Side-chain swaps in a nanobody designed against peptide deformylase

The target is peptide deformylase from the Parcubacteria group.

Target sequence: MNIVKYPSPILKKKAKNIKEITKEHVQRIPEMIRTMDANEGIGLAAPQVGISERMIIVKDGEQNLAFFNPRILKKGKAQETEEEGCLSLPGLFTKLRRASQVEVVAQDAKGKPVYVTAKGLSARILQHEIDHLEGKLIINRVSPIARLKLRKQLKAIAKTGSYGHKPPATPQSSS

Starting nanobody, numbered sequentially along the chain: EVQLVESGGGVVQPGGSLRLSCVASRIISSSSTRAWYRQTPGNQRDWLATITGRGITQYADSVKGRFTVSRDNAKNTVYLQMNSLRPEDTALYYCRDVSYDYWGQGTLVTVSS

In silico complex, binder last:
């Protein structure tokens, strides 16, 4: 699959709820994982591969988790500020405050409810990927002033498909 | 070659609590994903809870709010804290290493008056 880039309209849309998880939805799991891994991501939402449905992948070390129709039930009060990038905004990184713990309800591949608790990086990834399902990018969560500072990067991405810095010493991905 | 050993099962009254343990041999990675299942006679094993290497926990609807999975990586052990037990929780409880699909022998939990 190919990563959809800013400013594609699908990235601004609310993804559709999946009424019935079919064999075809389940077969997308390995395809999305391969797409995420090929781009060195640690999370991926279906809108980022051109599918406007509520489906996400989260990497946890060597293992990948798939969630259908995920919804945040509760955010912890404690927050952390960390740098985030996005596969749909290549080369753009910005600092964001997010809850350090979340509780999520989702469905597994069989359509059964699962209740998820995550902390730290995992909580950040879940919030990031669920934002994609709400049509929100990391640039929608920065201040208007911070957004202005990102204008050149956003123009470059819109024009050429990436913001090309001369080489980052170490890649950082947190899709 | 790799052993998972469950313990902590027993007989408890409705509304009671039990804590199950699953100890893995030193060969199993202490950061592997572990899961708890249960089985009643004549039925398939039912998934209950999972804990990942980074500590993401997942629960089936039937046990959320009553059961809590946790881990102690220094002891290569995962736990299932079971609260507010009901007669329908009576089952053989299994620990699983998800990465290599290893299973323990099970520990019996009986909830009865």
């Amino acid at each position: 699959m190919n990563i959809v880039k800013y400013p594609s309209p699908i990235l601004k849309k609310k993804a559709k709820n999946i009424k019935e998880i079919t064999k075809e939805h389940v077969q997308r799991i390995p395809e999305m994982i391969r797409t995420m891994d090929a781009n060195e991501g640690i999370g991926l939402a279906a809108p980022q591969v051109g599918i406007s449905e509520r489906m996400i992948i989260v990497k946890d070390g060597e293992q990948n988790l798939a969630f259908f129709n995920p919804r945040i039930l509760k955010k912890g009060k404690a927050q952390e500020t960390e740098e985030e990038g996005c596969l749909s905004l290549p080369g753009l990184f910005t600092k964001l405050r997010r809850a350090s713990q979340v509780e999520v309800v989702a469905q597994d591949a069989k359509g059964k409810p699962v209740y998820v608790t995550a902390k730290g990086l995992s909580a950040r990834i879940l919030q990031h990927e669920i934002d994609h399902l709400e049509g929100k990018l990391i640039i929608n969560r920065v201040s208007p002033i911070a957004r202005l500072k990102l204008r050149k990067q956003l123009k470059a991405i819109a024009k050429t498909g990436s913001y090309g810095h001369k080489p980052p010493a170490t890649p950082q991905s947190s899709s | 070659e790799v052993q998972l050993v469950e313990s902590g099962g027993g007989v408890v009254q409705p509304g009671g609590s039990l804590r199950l343990s699953c100890v893995a041999s030193r060969i199993i990675s202490s950061s592997s994903t572990r899961a708890w299942y249960r089985q009643t006679p004549g039925n398939q094993r039912d998934w209950l809870a999972t804990i990942t290497g980074r500590g993401i926990t997942q629960y089936a609807d039937s046990v959320k709010g009553r059961f809590t999975v946790s881990r102690d990586n220094a002891k290569n052990t995962v736990y299932l804290q079971m609260n507010s037990l009901r007669p329908e929780d009576t089952a053989l409880y299994y620990c699983r290493d998800v990465s290599y699909d290893y299973w323990g022998q099970g520990t019996l939990v009986t909830v009865s008056s």

All structures and outcomes here are computed, and the verdicts rest on predicted interface scores rather than measured affinities.

The first mutant carries Arg54Tyr, in the nanobody's CDR2 loop, and its predicted affinity falls far below that of the starting design. Arg54 rests against the target's Asp60 and hydrogen-bonds to it through the backbone. With tyrosine, the complex cannot be placed reliably. A positive, flexible side chain plausibly suits this acidic neighbor better than a neutral ring does.

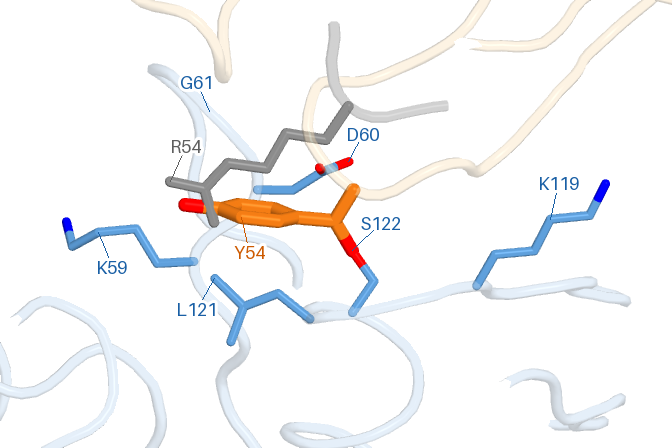
Arg54Tyr near the target's Asp60, Gly61 and Lys119, with the old side chain gray, the new one orange and target residues blue. Here and below, any dashes link polar atoms that lie close in one sampled model; the text goes by what most predictions agree on, which may be fewer bonds.

Thr57Pro, also in CDR2, is predicted to bind much worse than the starting design. The backbone of Thr57 hydrogen-bonds to that of Thr117 in a target strand, whereas the mutant has no dependable binding mode. Proline lacks an amide hydrogen and restricts the chain's shape, and either could upset this pairing.

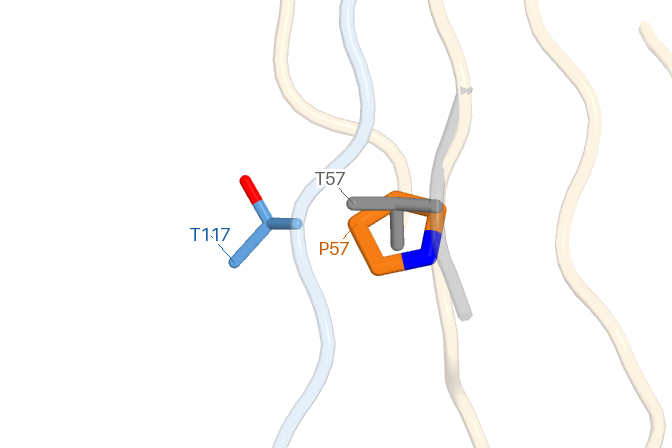
Ile56's neighbor with the Thr57Pro swap, overlaid on the earlier pose beside the target's Thr117.

Ile56Phe is far inferior by the score. The nanobody's Ile56 fits against the target's Asp60, Leu65 and the helix residue Ser122, but the placement of the mutant is uncertain. Phenylalanine is also hydrophobic, so its greater bulk and flat shape are the likely obstacles.

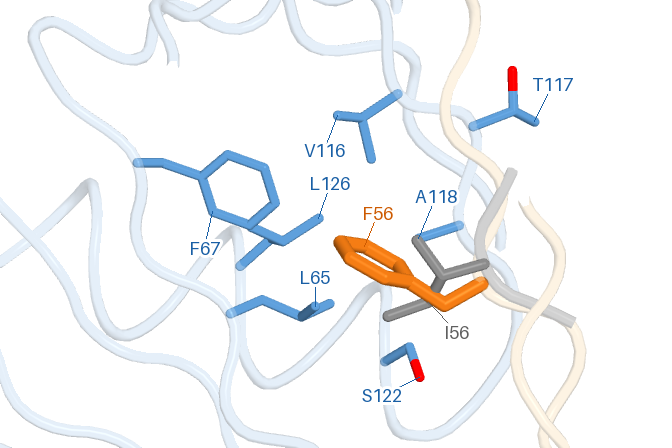
Ile56Phe among the target's Leu65, Phe67, Val116 and Ser122.

With Ile56Asn, predicted affinity again falls steeply. No trustworthy complex emerges to replace the one in which isoleucine covers Leu65. Asparagine is close to isoleucine in size but polar, so the two swaps together suggest that this site needs both a nonpolar surface and a suitable shape.

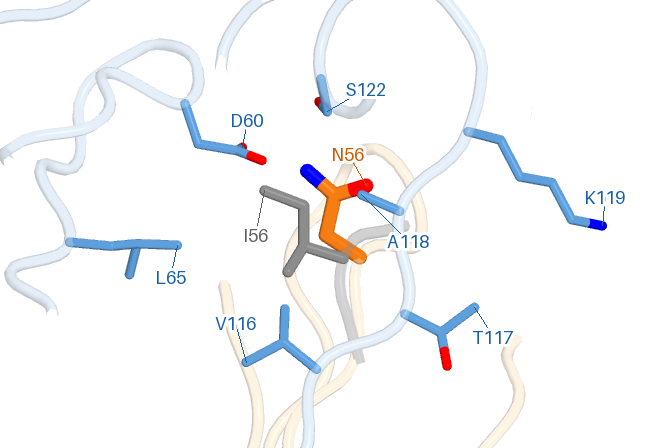
Ile56Asn, overlaid on the earlier pose near the target's Asp60, Leu65 and Ser122.

Thr57His raises predicted affinity, and this mutant becomes the running best. Histidine keeps the backbone pairing with the target's Thr117, and the nanobody's Gly53 gains a backbone hydrogen bond to Asp60. The imidazole makes no evident contact of its own, so the benefit may come indirectly, from how the loop settles.

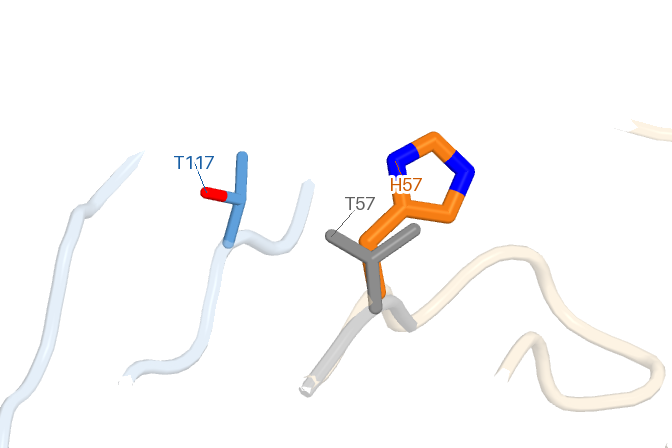
Thr57His beside the target's Thr117.

Added to that design, the CDR2 swap Tyr59Phe is superior by the score and is carried forward. Both residues pair with the target's Tyr115 backbone to backbone, which needs no side-chain hydroxyl. Elsewhere, the nanobody's framework residue Trp47 loses touch with the target's Val114. These contacts do not account for the gain.

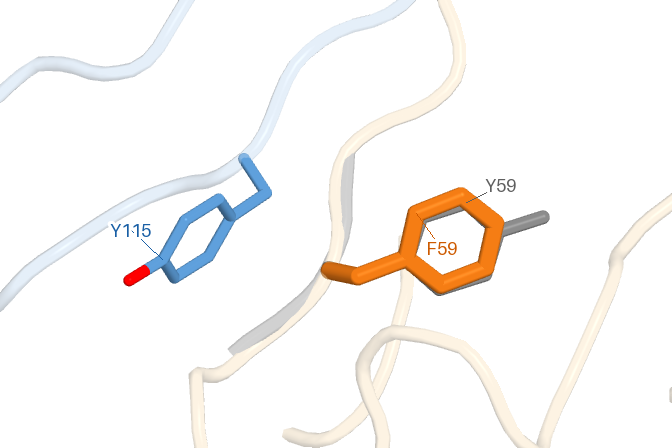
Tyr59Phe beside the target's Tyr115.

The Gly55Arg mutant is predicted to bind far worse than the running best. Gly55, in CDR2, only grazes the target's Thr117, and arginine leaves the complex without a credible arrangement. The loop may depend on glycine's small size or backbone freedom, and a positive charge near the target's Lys119 could add to the cost.

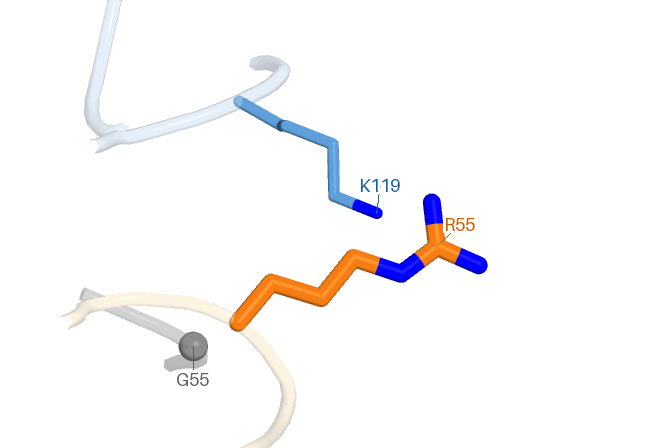
Gly55Arg, overlaid on the earlier pose near the target's Lys119.

Thr52Ser, in CDR2, brings a large fall in predicted affinity. Threonine hydrogen-bonds to the target's Asp60 and nestles against both Asp60 and Leu65, while serine keeps only the hydrogen bond. The nanobody's Gly53 and Arg54 also lose their backbone bonds to Asp60. New contacts of its Trp47, Arg54 and Ile56 with the target's Val114, Gly61 and Asp60, respectively, do not compensate. Threonine's methyl group probably holds the loop in position for the bonds around Asp60.

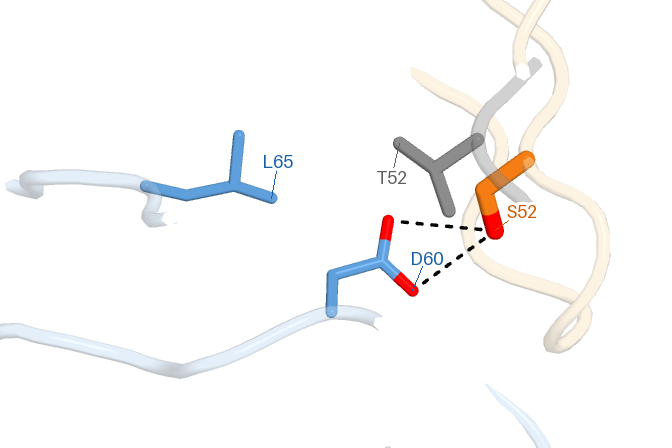
Thr52Ser with the target's Asp60 and Leu65.

By the score, Gly53Thr is greatly inferior to the running best. Gly53 supplies one of CDR2's backbone hydrogen bonds to the target's Asp60, and the threonine version cannot be positioned with confidence. A branched side chain may crowd this turn or disfavor the conformation that the bond requires.

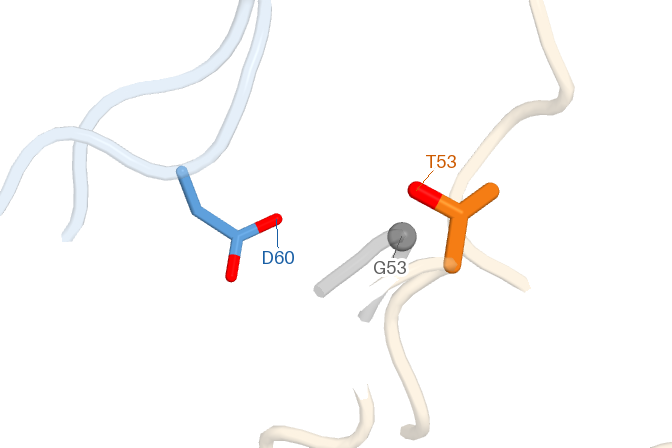
Gly53Thr, overlaid on the earlier pose beside the target's Asp60.

Predicted affinity rises sharply with Gln58Leu, which joins His57 and Phe59 in the running best. The nanobody's Gln58 lies against Phe67 and Val116 in the starting design, but only against Val114 just before this swap. Leucine reaches all three target residues, and the nanobody's Trp47 regains Val114. These strand residues form a hydrophobic patch, which a branched hydrocarbon presumably covers more favorably than a polar amide.

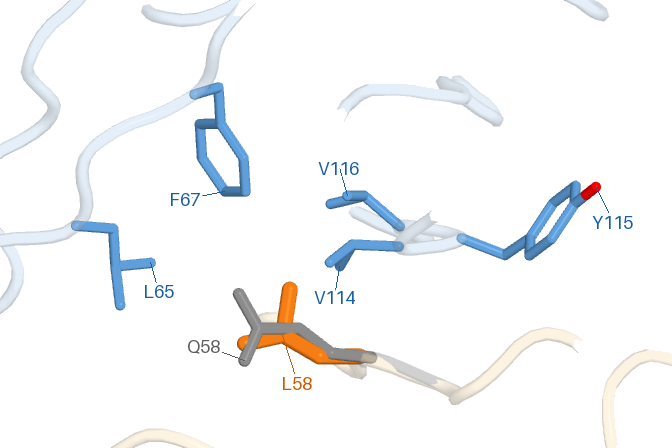
Gln58Leu with the target's Phe67, Val114 and Val116.

Gly55Ser is predicted to bind worse than the running best. Where glycine only brushes the target's Asp60 and Thr117, serine touches Lys119 and hydrogen-bonds to its backbone and to Ser122. The nanobody's Ile56 also picks up Asp60, but Thr52 loses Leu65 and Gly53 loses its bond to Asp60. The new hydrogen bonds seem to come at the expense of the loop's fit, consistent with a preference for glycine here.

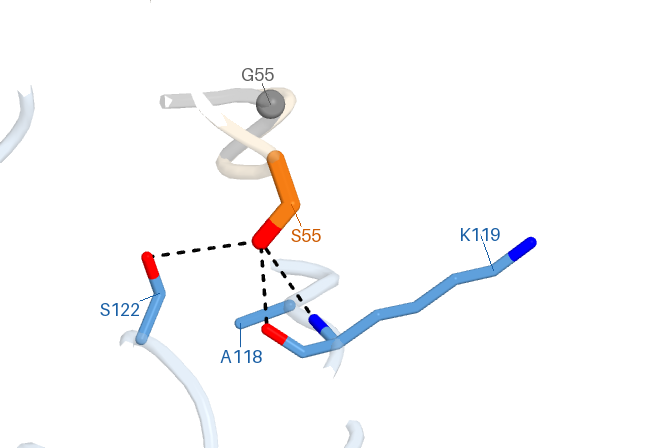
Gly55Ser near the target's Ala118, Lys119 and Ser122.

For Leu58Pro, predicted affinity falls a long way. Leucine spans the target's Phe67, Val114 and Val116, while proline yields no reliable complex. Although nonpolar, its short ring probably cannot cover the patch, and it may distort the backbone between the paired nanobody residues 57 and 59.

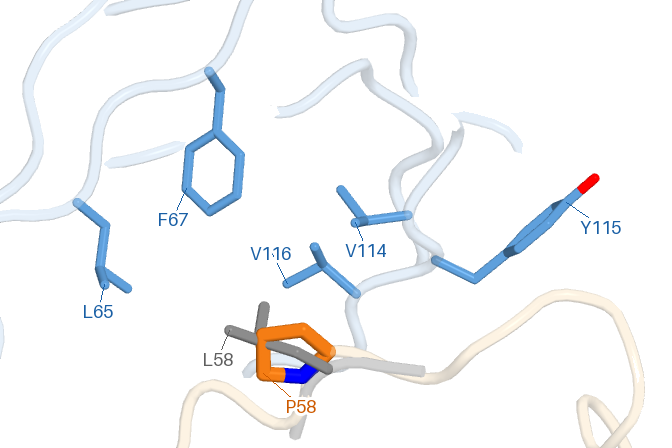
Leu58Pro with the target's Phe67, Val114 and Val116.

His57Gln leaves predicted affinity essentially unchanged, and the running best keeps histidine. Glutamine makes the same backbone pairing with the target's Thr117. The imidazole therefore seems dispensable, although the contacts leave open why these two residues should be preferable to threonine.

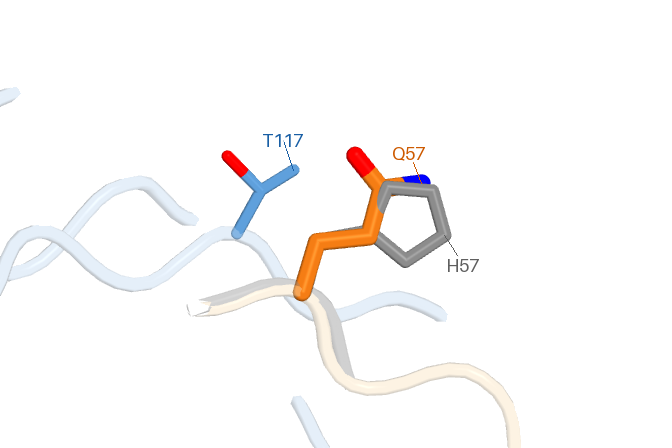
His57Gln beside the target's Thr117.

The Phe59Arg mutant is inferior by the score. Its backbone still pairs with the target's Tyr115, so the contacts offer no explanation. An aromatic ring may support this stretch of the nanobody better than a flexible, charged chain.

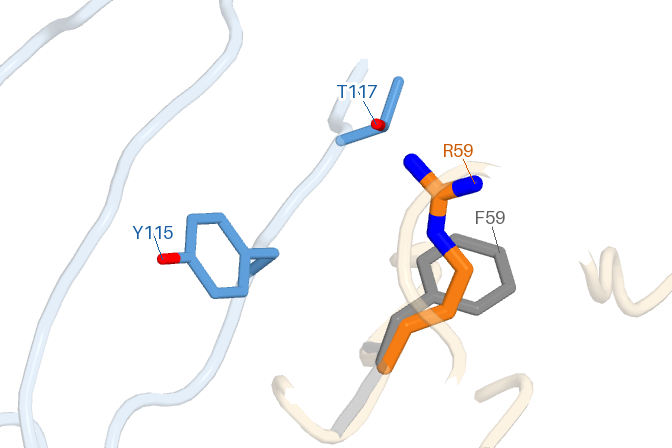
Phe59Arg near the target's Tyr115 and Thr117.

Phe59Tyr, which restores the original residue, scores about level with the running best, so phenylalanine stays. The backbone pairing with the target's Tyr115 is again intact. Phenylalanine's earlier advantage does not recur now that Leu58 is present, which suggests that it depends on context or is not robust.

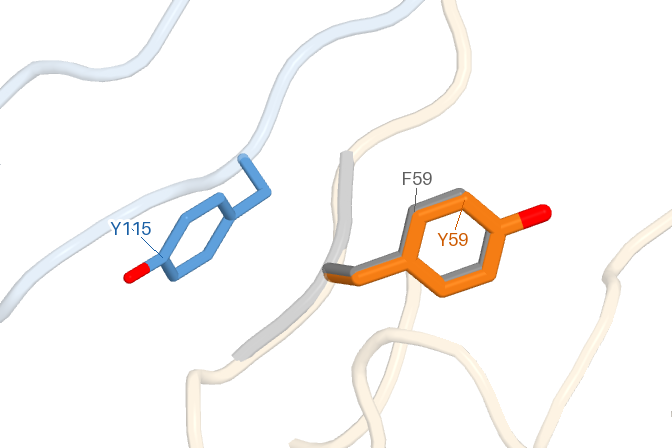
Phe59Tyr beside the target's Tyr115.

The best design overall is Thr57His+Gln58Leu+Tyr59Phe. It has a confidently modelled interface and is predicted to bind far better than the starting nanobody.

Final sequence: EVQLVESGGGVVQPGGSLRLSCVASRIISSSSTRAWYRQTPGNQRDWLATITGRGIHLFADSVKGRFTVSRDNAKNTVYLQMNSLRPEDTALYYCRDVSYDYWGQGTLVTVSS

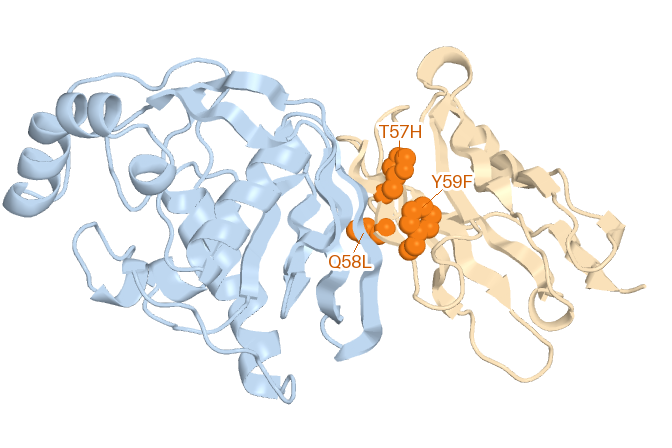
The whole final complex, with the target pale blue, the nanobody pale orange and the side chains that differ from the start as orange spheres.

Against this target, the predictions favor an interface carried by CDR2. Nanobody position 58 does best with leucine, a nonpolar side chain able to cover the target's Phe67, Val114 and Val116. On either side, positions 57 and 59 pair through their backbones with the target's Thr117 and Tyr115, with histidine or glutamine favored at 57 and an aromatic ring at 59. Around the target's Asp60, Leu65 and Ser122, the preference is for the original loop: Thr52 with both its hydroxyl and its methyl, glycine at 53 and 55, positively charged Arg54 and aliphatic Ile56. The nanobody's Trp47, Asp61, Lys64 and Ser99 add contacts with the target's Val114, Tyr115, Pro113 and Gln63, but are untested by swaps.

The predictions disfavor proline at nanobody positions 57 and 58, side chains in place of the loop's glycines, serine at 52, tyrosine at 54, a bulky ring or polar amide at 56, and arginine at 59. Covering the hydrophobic patch gives the largest predicted gain, whereas extra hydrogen bonds accompanied by a poorer fit around the target's Asp60 give none.